Target, cellulose synthase from Gammaproteobacteria (the chain may be one domain of it): MSNSFGSHLAYFSEQQCGRQWRAFLGALAEELAEQMSDDEIQSFMYVLGRRMGESVQPAEASTLEEMEAAANAIWADWNWGLVRFKDVQTSLEIIHDCAPFRAAFGAAGISWSGALLEGIYSRWFEAFGAGDDLVLRQIEIEEGEVDSYRYRLAHRSLFG
Binder, the starting design and first baseline: SDEDEEERRDERQLFKYKFKLWLLKKAIDFLRSEGDPELVPEVLEEYRKYKKKYDKLYRKIKRRRDRRDD

Co-folded model of the target and the binder:
């Protein structure tokens, strides 16, 4: 598998935001930043994400592998990148690559656009059985990663 | 058929319980070794609650399969 990893990711991210929406979404991001704090925008985007996750849900699944495939079917349909689920010692990690949010919202959205997927994944995993004290929260990405978002699904007692 | 639909729903529900138990087990193991062990009883109570639900549903599914084999 020979990929120029960085150049392919940048190309795919640029292709995922339709030109007809860029001016509007960019202006929306700038106006939100003018009117609201980052925390307020994150809360708003989280709620928006939960609304989206309620209205569009992955096909019902009976395994984690099936859930991953069902989520990726939606992302492929929306051109919103792809996701991997990673089993780690304390939790499940959700790694979403090639989301078009930097292209859509610009620099103004870097600090808060991940809350959108946080809301979507929170709603989906609740339906998959993880509600109540099992929560999903955004975590930091690795240095050098672009248009990538990471989330951790775990019991709330594992979060400080 | 209605029986086939019920069986599929039961098996999906069984996996939802399994998924929750899997994450609760990870939490218990972490809290005992590296986290706050004073929280273990609460999470363990939660685990036992869902384990009972899992076991009951598992036996329901197994009895249905055993009837077909007889």
């Amino acid at each position: 598998m020979s990929n120029s990893f960085g150049s392919h990711l940048a190309y795919f991210s640029e292709q995922q935001c339709g030109r007809q929406w860029r001016a509007f979404l960019g202006a929306l991001a700038e106006e939100l930043a003018e009117q609201m704090s980052d925390d307020e925008i994150q809360s708003f985007m989280y709620v928006l994400g939960r609304r989206m996750g309620e209205s569009v849900q992955p096909a019902e699944a009976s395994t984690l592998e099936e859930m991953e495939a069902a989520a990726n079917a939606i992302w492929a349909d929306w051109n919103w990148g792809l996701v991997r689920f990673k089993d780690v010692q304390t939790s499940l990690e959700i790694i979403h690559d090639c989301a078009p949010f930097r292209a859509a919202f610009g620099a103004a959205g870097i600090s808060w656009s991940g809350a959108l997927l946080e809301g979507i994944y929170s709603r989906w995993f609740e339906a998959f059985g993880a509600g109540d004290d099992l929560v999903l929260r955004q975590i930091e990405i690795e240095e050098g990663e672009v248009d990538s978002y990471r989330y951790r699904l775990a019991h709330r007692s594992l979060f400080g | 058929s209605d029986e086939d639909e019920e069986e599929r729903r039961d098996e999906r529900q069984l996996f939802k319980y399994k998924f929750k138990l899997w994450l609760l087990k990870k939490a218990i193991d972490f809290l005992r070794s590296e986290g706050d062990p004073e929280l273990v009883p609460e999470v363990l109570e939660e685990y036992r609650k869902y384990k009972k639900k899992y076991d009951k549903l598992y036996r329901k599914i197994k009895r249905r399969r055993d009837r077909r084999d007889d």

Cellulose synthase builds the cellulose polymer. The site on this chain mixes two kinds of surface. One is greasy: L64, L92, F125, F128, L134, L153 and L158. The other is polar and largely acidic: E60, D87, D132 and D133, with H155 and S157 nearby.

The binder is a 70-residue minibinder. Its helix 1 supplies most of the contacts, from R12 to L31, and helix 2 adds a few through V43, E46 and Y50.

Everything below is computed: the structures are models, and each verdict reflects a predicted interface score, not a measured affinity. Whether any of these designs binds in reality is unknown.

Each mutant is compared with the baseline, meaning the best design so far. Try to guess each answer before reading on.

## Mutant 1: positions 26 and 50

Is K to Y at position 26, together with Y to N at position 50, harmful or helpful? In the baseline, K26 on helix 1 forms a salt bridge with the target's D87, hydrogen-bonds to the backbone of V88 and Q89, and lies against Q89, T90 and S91. Y50 on helix 2 hydrogen-bonds to D132.

Harmful, apparently, and the predicted loss is large. The baseline stays. The model cannot place either new side chain with confidence. One likely factor is charge: tyrosine cannot replace lysine's positive partner for D87. The two replacements are not separated here.

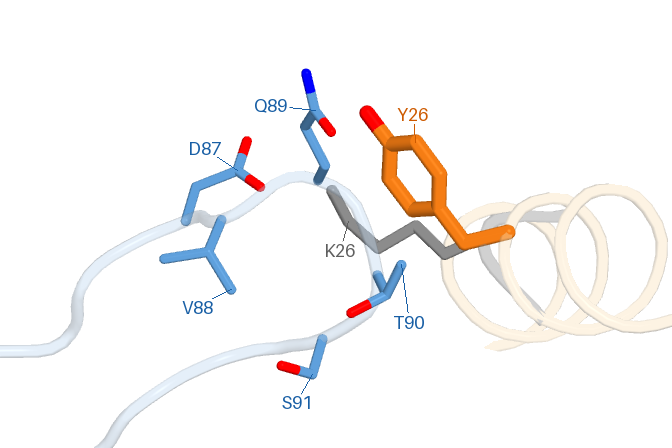
K to Y at position 26, with the old side chain in gray, the new one in orange and target residues D87, V88, Q89, T90 and S91 in blue. Here and below, any dashes link polar atoms that lie close in one sampled model; the text counts only contacts that most of the models share.

## Mutant 2: positions 12 and 26

Explain what R to H at position 12 plus K to I at position 26 does to the predicted binding of the binder. R12, near the start of helix 1, pairs with the target's E60 through a salt bridge. K26 has the contacts described above.

It impairs predicted binding, again by a wide margin, so the baseline is kept. H12 still touches E60, but without the salt bridge, and I26 keeps only T90 and S91. Contacts from K20 to G131 and from E46 to D133 and H155 also vanish. Isoleucine is uncharged, which probably leaves D87 unanswered, though H12 may share the blame.

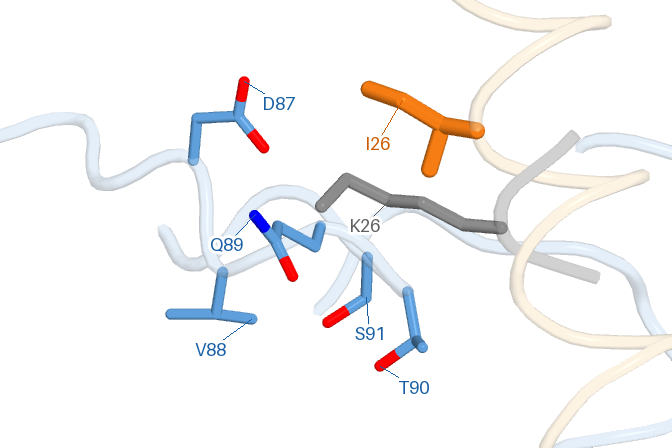
K to I at position 26, shown with target residues D87, V88, Q89, T90 and S91.

## Mutant 3: positions 15 and 26

Would you be so kind as to tell me whether the mutant with F to W at position 15 and K to E at position 26 is predicted to bind more tightly or more loosely than the baseline? F15 sits on helix 1 against the target's S62 and T63, and K26 is the lysine paired with D87.

Much more loosely, unfortunately, according to the prediction. The baseline does not change. Neither new side chain settles into a confident position. Glutamate would bring negative charge towards D87, a likely source of repulsion. What the larger tryptophan does by itself remains open.

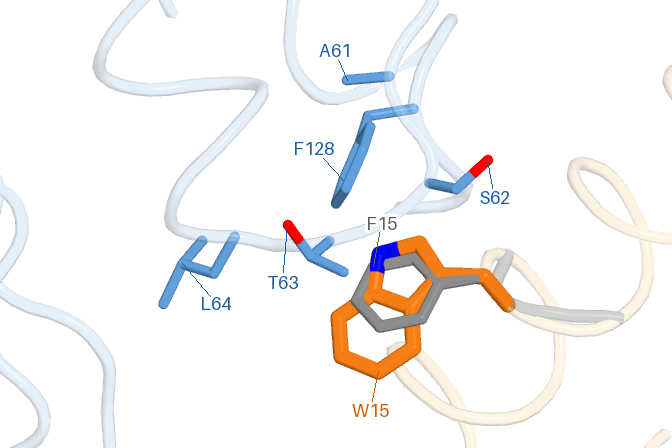
F to W at position 15, shown with target residues A61, S62, T63, L64 and F128.

## Mutant 4: position 11

Any predicted binding benefit from E to A at position 11? E11 lies near the start of helix 1 and makes no steady contact with the target.

None; it's a predicted liability, plain but smaller than the losses above. The baseline holds. A11 only grazes the target's S62. These contacts do not explain the drop, so the lesson is modest: a residue with no visible partner can still matter to the prediction.

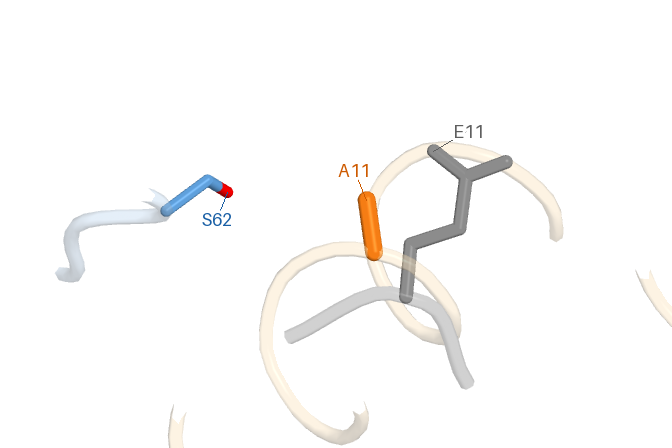
E to A at position 11, shown with target residue S62.

## Mutant 5: positions 20 and 30

Is K to R at position 20, combined with F to H at position 30, harmful or helpful? K20 hydrogen-bonds to the backbone of G131, forms a salt bridge with D132 and rests on L134. F30, further along helix 1, covers T90 and L158.

Helpful, apparently: the predicted gain is clear, and this mutant becomes the baseline. R20 keeps all of K20's contacts and adds a hydrogen bond to the backbone of G129. H30 still covers T90 and L158, while Y50 loses its bond to D132. Arginine's extra hydrogen-bonding capacity may help, but the pair cannot be credited separately.

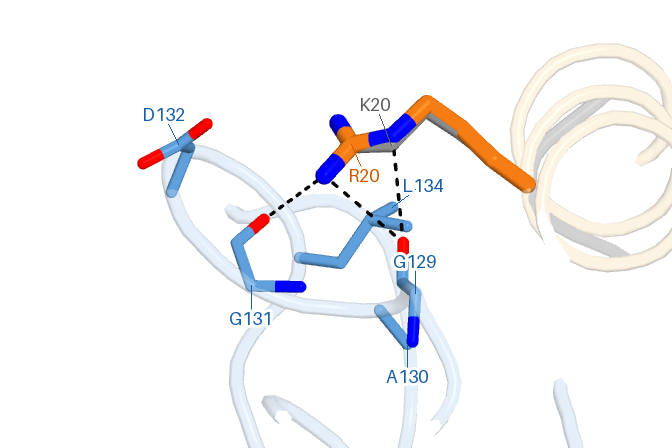
K to R at position 20, shown with target residues G129, A130, G131, D132 and L134.

## Mutant 6: positions 31 and 39

Explain what L to Y at position 31 plus L to S at position 39 does to the predicted binding of the binder. L31, near the end of helix 1, packs against the target's S157. L39, at the start of helix 2, makes only slight contact with the same serine.

It leaves predicted binding about unchanged, and the baseline remains. Y31 gains hydrogen bonds to S157, both side chain and backbone, and reaches L158. S39 has no steady contact. Perhaps the polar gain at 31 is offset elsewhere, but the contacts do not settle it.

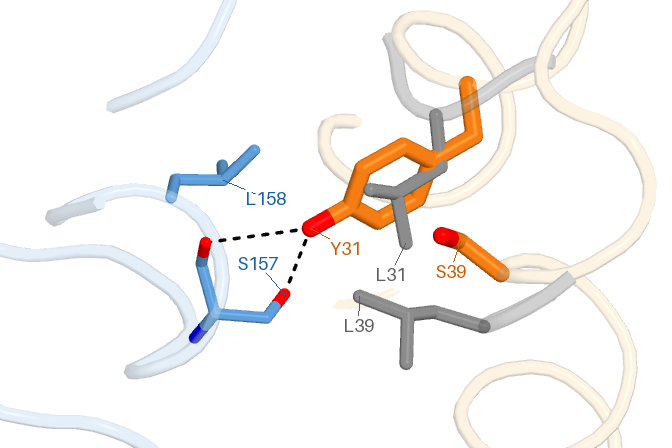
L to Y at position 31 and L to S at position 39, shown with target residues S157 and L158.

## Mutant 7: position 27

Is the mutant with A to Y at position 27 predicted to bind the target more tightly or more loosely than the baseline? A27 is a small residue in the helix 1 contact surface, resting on the target's H155.

Far more loosely, the model predicts, so the baseline stands. Y27 touches both H155 and S157, yet F19 and W22 lose their contacts with L64, and E46 loses its hydrogen bond to H155. Size is the likely problem: the bulky ring gains one neighbor while contacts elsewhere are lost.

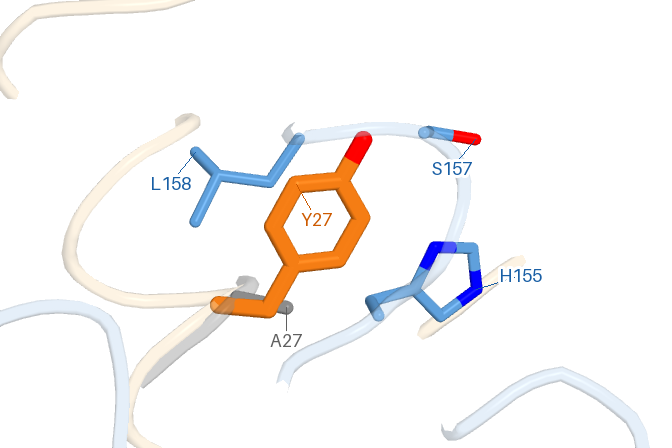
A to Y at position 27, shown with target residues H155, S157 and L158.

## Mutant 8: position 46

Any predicted binding benefit from E to R at position 46? E46, on helix 2, hydrogen-bonds to the target's H155 but also sits close to D133, which carries the same negative charge.

No predicted benefit, no harm. The baseline is retained. R46 forms salt bridges with D132 and D133, as its positive charge would suggest. But the bond to H155 goes, and R20 shifts its salt bridge from D132 to D133. The new attraction may largely be paid for by these changes.

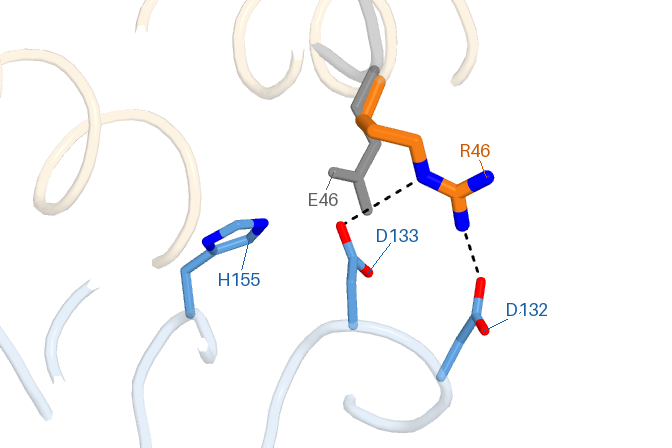
E to R at position 46, shown with target residues D132, D133 and H155.

## Mutant 9: positions 26 and 31

Is K to H at position 26, with L to A at position 31, harmful or helpful? In the current baseline K26 still pairs with D87, hydrogen-bonds to the backbone of V88 and touches Q89, T90 and S91. L31 packs on S157.

Harmful, apparently, with a large predicted loss; the baseline is unchanged. H26 keeps a hydrogen bond to D87 and gains one to the backbone of Q89, but the salt bridge is gone. A31 reaches nothing steadily, probably because it is too short. Either replacement could be driving the loss.

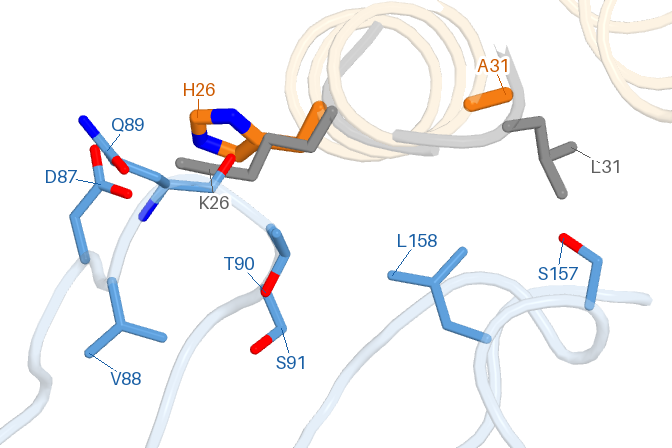
K to H at position 26 and L to A at position 31, shown with target residues D87, V88, Q89, T90, S91, S157 and L158.

## Mutant 10: positions 27 and 46

Explain what A to M at position 27 plus E to Q at position 46 does to the predicted binding of the binder. A27 rests on H155; E46 hydrogen-bonds to H155 and lies near D133.

It impairs binding badly in the prediction, and the baseline carries on. Neither new side chain has a dependable placement. Methionine is much larger than alanine, so crowding at 27 is a reasonable suspicion, but this mutant alone cannot exclude a part for Q46.

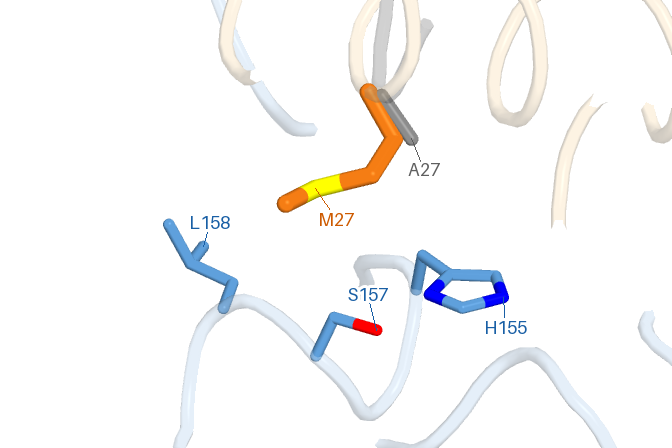
A to M at position 27, shown with target residues H155, S157 and L158.

## Mutant 11: position 31

Would you kindly say whether the mutant with L to H at position 31 is predicted to bind more tightly or more loosely than the baseline? L31 again starts out packed on the target's S157.

More tightly than the baseline, by a clear predicted margin, and it takes over as the new baseline. H31 hydrogen-bonds to S157 and packs on both S157 and L158, while nearby A27 also picks up L158. Histidine is polar enough to bond with the serine and still offers a flat ring to the leucine, which probably suits this mixed spot.

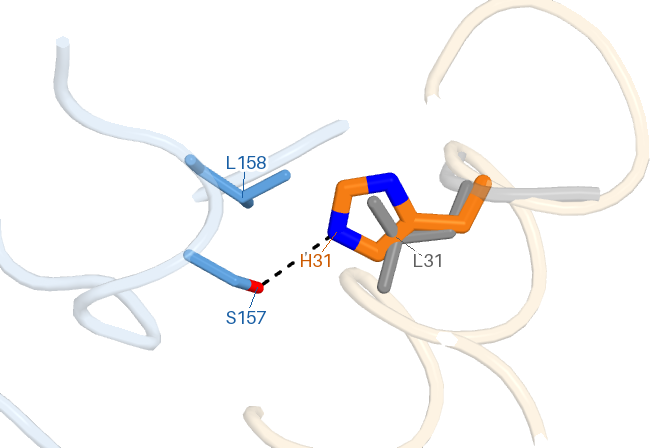
L to H at position 31, shown with target residues S157 and L158.

## Mutant 12: positions 20 and 46

Any predicted binding benefit from R to K at position 20 together with E to Q at position 46? R20 hydrogen-bonds to the backbone of G129 and G131, pairs with D132 and covers L134. E46 has its bond to H155 and its uneasy closeness to D133.

No benefit, no harm, by the prediction; the baseline stays put. K20 reproduces every R20 contact, and Q46 hydrogen-bonds to both D133 and H155. Y50 regains D132. Both long, positive side chains appear to serve at position 20, though Q46 could be masking a small difference.

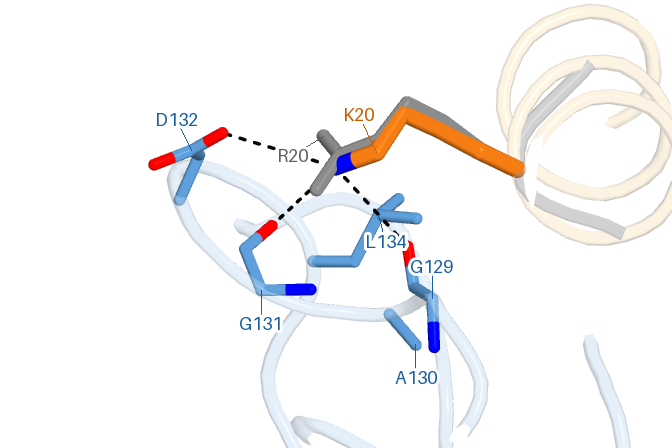
R to K at position 20, shown with target residues G129, A130, G131, D132 and L134.

## Mutant 13: positions 23 and 27

Is L to I at position 23, along with A to V at position 27, harmful or helpful? L23 sits on helix 1 against the target's L134 and L153. A27 touches H155 and L158.

Harmful, apparently, and heavily so in the prediction. The baseline survives. The model gives no trustworthy position for either side chain. Both replacements stay greasy, so lost greasiness is not the explanation; valine's extra bulk at 27 may be. The share due to I23 is unknown.

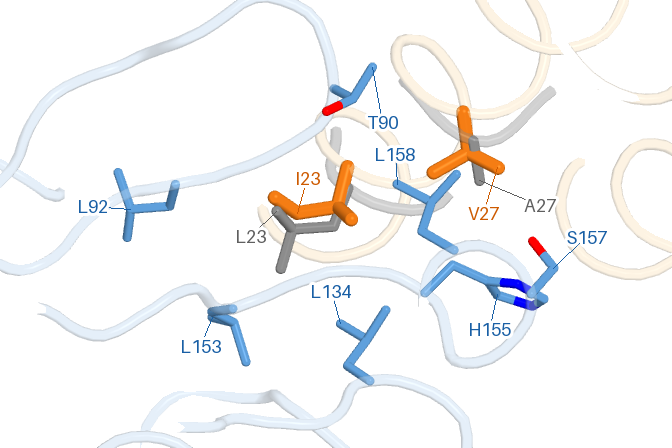
L to I at position 23 and A to V at position 27, shown with target residues T90, L92, L134, L153, H155, S157 and L158.

## Mutant 14: positions 23 and 27

Explain what L to R at position 23 plus A to V at position 27 does to the predicted binding of the binder. The old contacts are the same: L23 on L134 and L153, A27 on H155 and L158.

It impairs predicted binding severely, leaving the baseline in place. Again, neither side chain is placed with confidence. A charged arginine is a poor match for two leucines, and V27 is once more larger than alanine. Both may contribute.

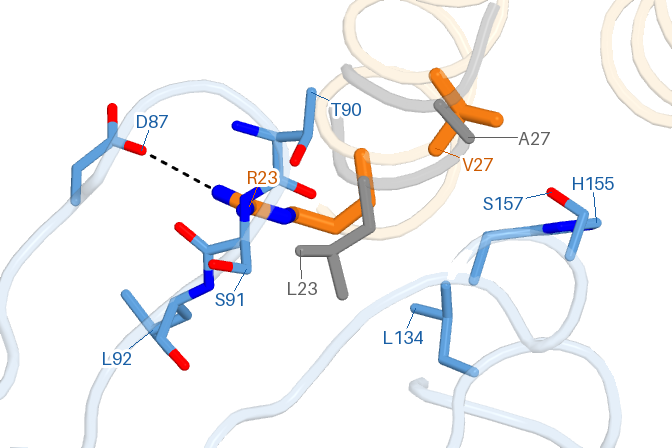
L to R at position 23 and A to V at position 27, shown with target residues D87, T90, S91, L92, L134, H155 and S157.

## Mutant 15: position 19

Is the mutant with F to L at position 19 predicted to bind more tightly or more loosely than the baseline? F19 is a broad greasy contact on helix 1, touching the target's M67, L92, F125, F128, A130 and L153.

Neither; it is predicted to bind about as well, so the baseline is not replaced. L19 keeps only A130, and E46 loses its packing on D133. Leucine is smaller but still greasy, which may be why the change is tolerated. The shorter contact list alone would suggest a loss.

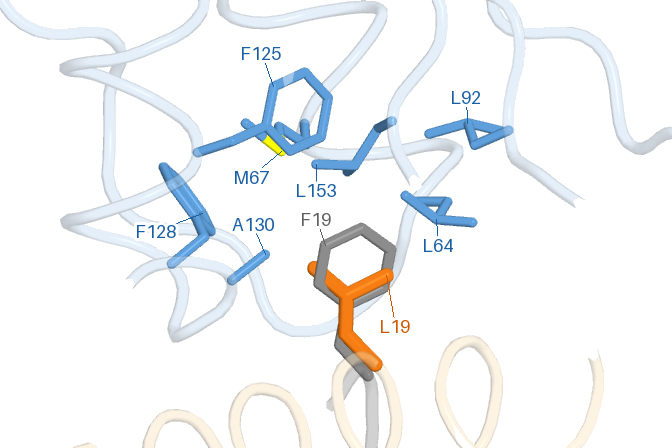
F to L at position 19, shown with target residues L64, M67, L92, F125, F128, A130 and L153.

## Mutant 16: positions 12 and 19

Any predicted binding benefit from R to F at position 12 combined with F to L at position 19? R12 holds E60 by a salt bridge, and F19 has the broad greasy contacts just described.

Yes, a clear predicted benefit, and this mutant becomes the baseline. F12 packs on E60 and F128; L19 touches F125 and A130. R20 adds a salt bridge with D133, while K16 loses its bond to the backbone of A127 and E46 its packing on D133. Since L19 alone changes little, F12 probably matters here, perhaps through its aromatic contact with F128.

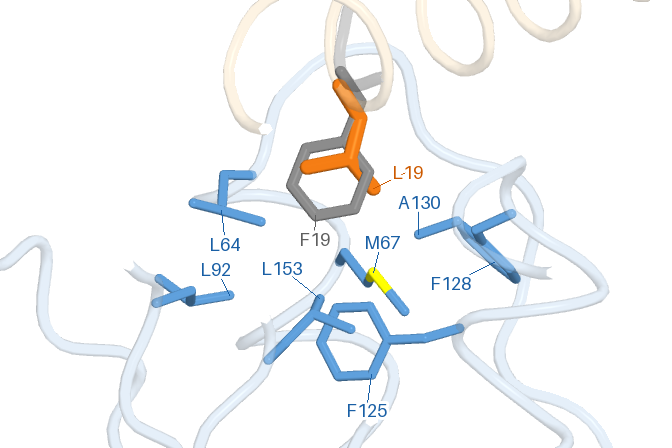
F to L at position 19, from the mutant that also carries R to F at position 12, shown with target residues L64, M67, L92, F125, F128, A130 and L153.

## Mutant 17: positions 22 and 40

Is W to M at position 22, with V to E at position 40, harmful or helpful? W22 on helix 1 packs on the target's L64, D87 and L92. V40 on helix 2 has no steady contact.

Neither, apparently: predicted binding is about the same, and the baseline stays. M22 only brushes D87, E40 touches nothing steadily, H31 loses L158, and E42 loses a salt bridge with the target's R156. The contacts do not explain why so little changes.

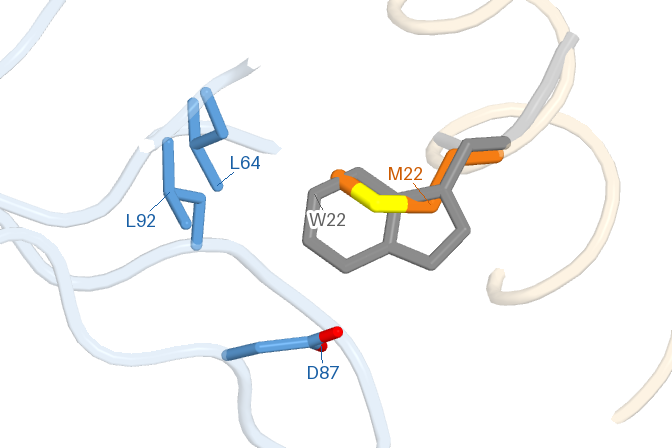
W to M at position 22, shown with target residues L64, D87 and L92.

## The final design

The best design overall is mutant 16, with F12, L19, R20, H30 and H31. It is predicted to be far better than the start, with a confidently modelled interface.

Final binder sequence: SDEDEEERRDEFQLFKYKLRLWLLKKAIDHHRSEGDPELVPEVLEEYRKYKKKYDKLYRKIKRRRDRRDD

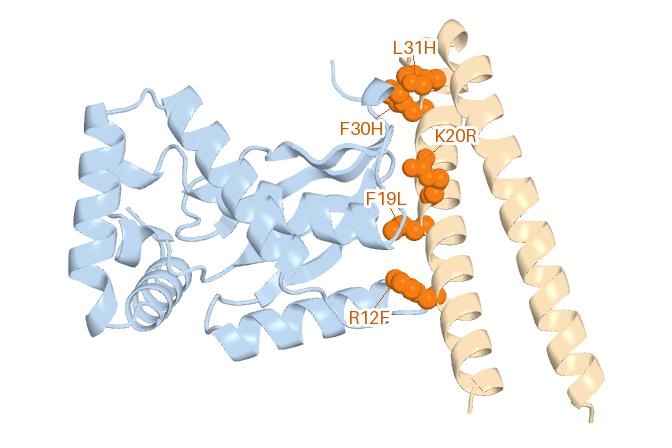
The whole final complex, with the target in pale blue, the binder in pale orange and the side chains that differ from the start as orange spheres.

## What this target wants from a binder

The predictions favor a helix 1 that carries most of the interface, with each position matched to its own patch.

At position 26, keep lysine. Y, I, E and H all accompany large predicted losses, and none keeps the salt bridge with D87. Each came with a second replacement, so the case is strong but not isolated.

At position 27, stay small. Tyrosine alone is very costly, and M and V appear only in mutants that also fall far.

At position 23, leucine suits L134 and L153. I and R both fare badly, but always beside V27, so the evidence is shared.

At position 20, use a long, positive side chain for D132, D133 and the nearby glycine backbone. Arginine and lysine look similar.

At position 31, histidine is favored beside S157 and L158. Tyrosine appears tolerated; alanine loses contact, though its mutant also changes K26.

At position 12, phenylalanine looks promising near F128, tested only with L19. At position 19, leucine can stand in for phenylalanine. Histidine at 30 is part of a successful pair, unproven alone.

Positions 22 and 46 seem more forgiving. Avoid bulk at 27, avoid giving up the positive charge facing D87, and do not assume that a residue without contacts, such as E11, is free to change.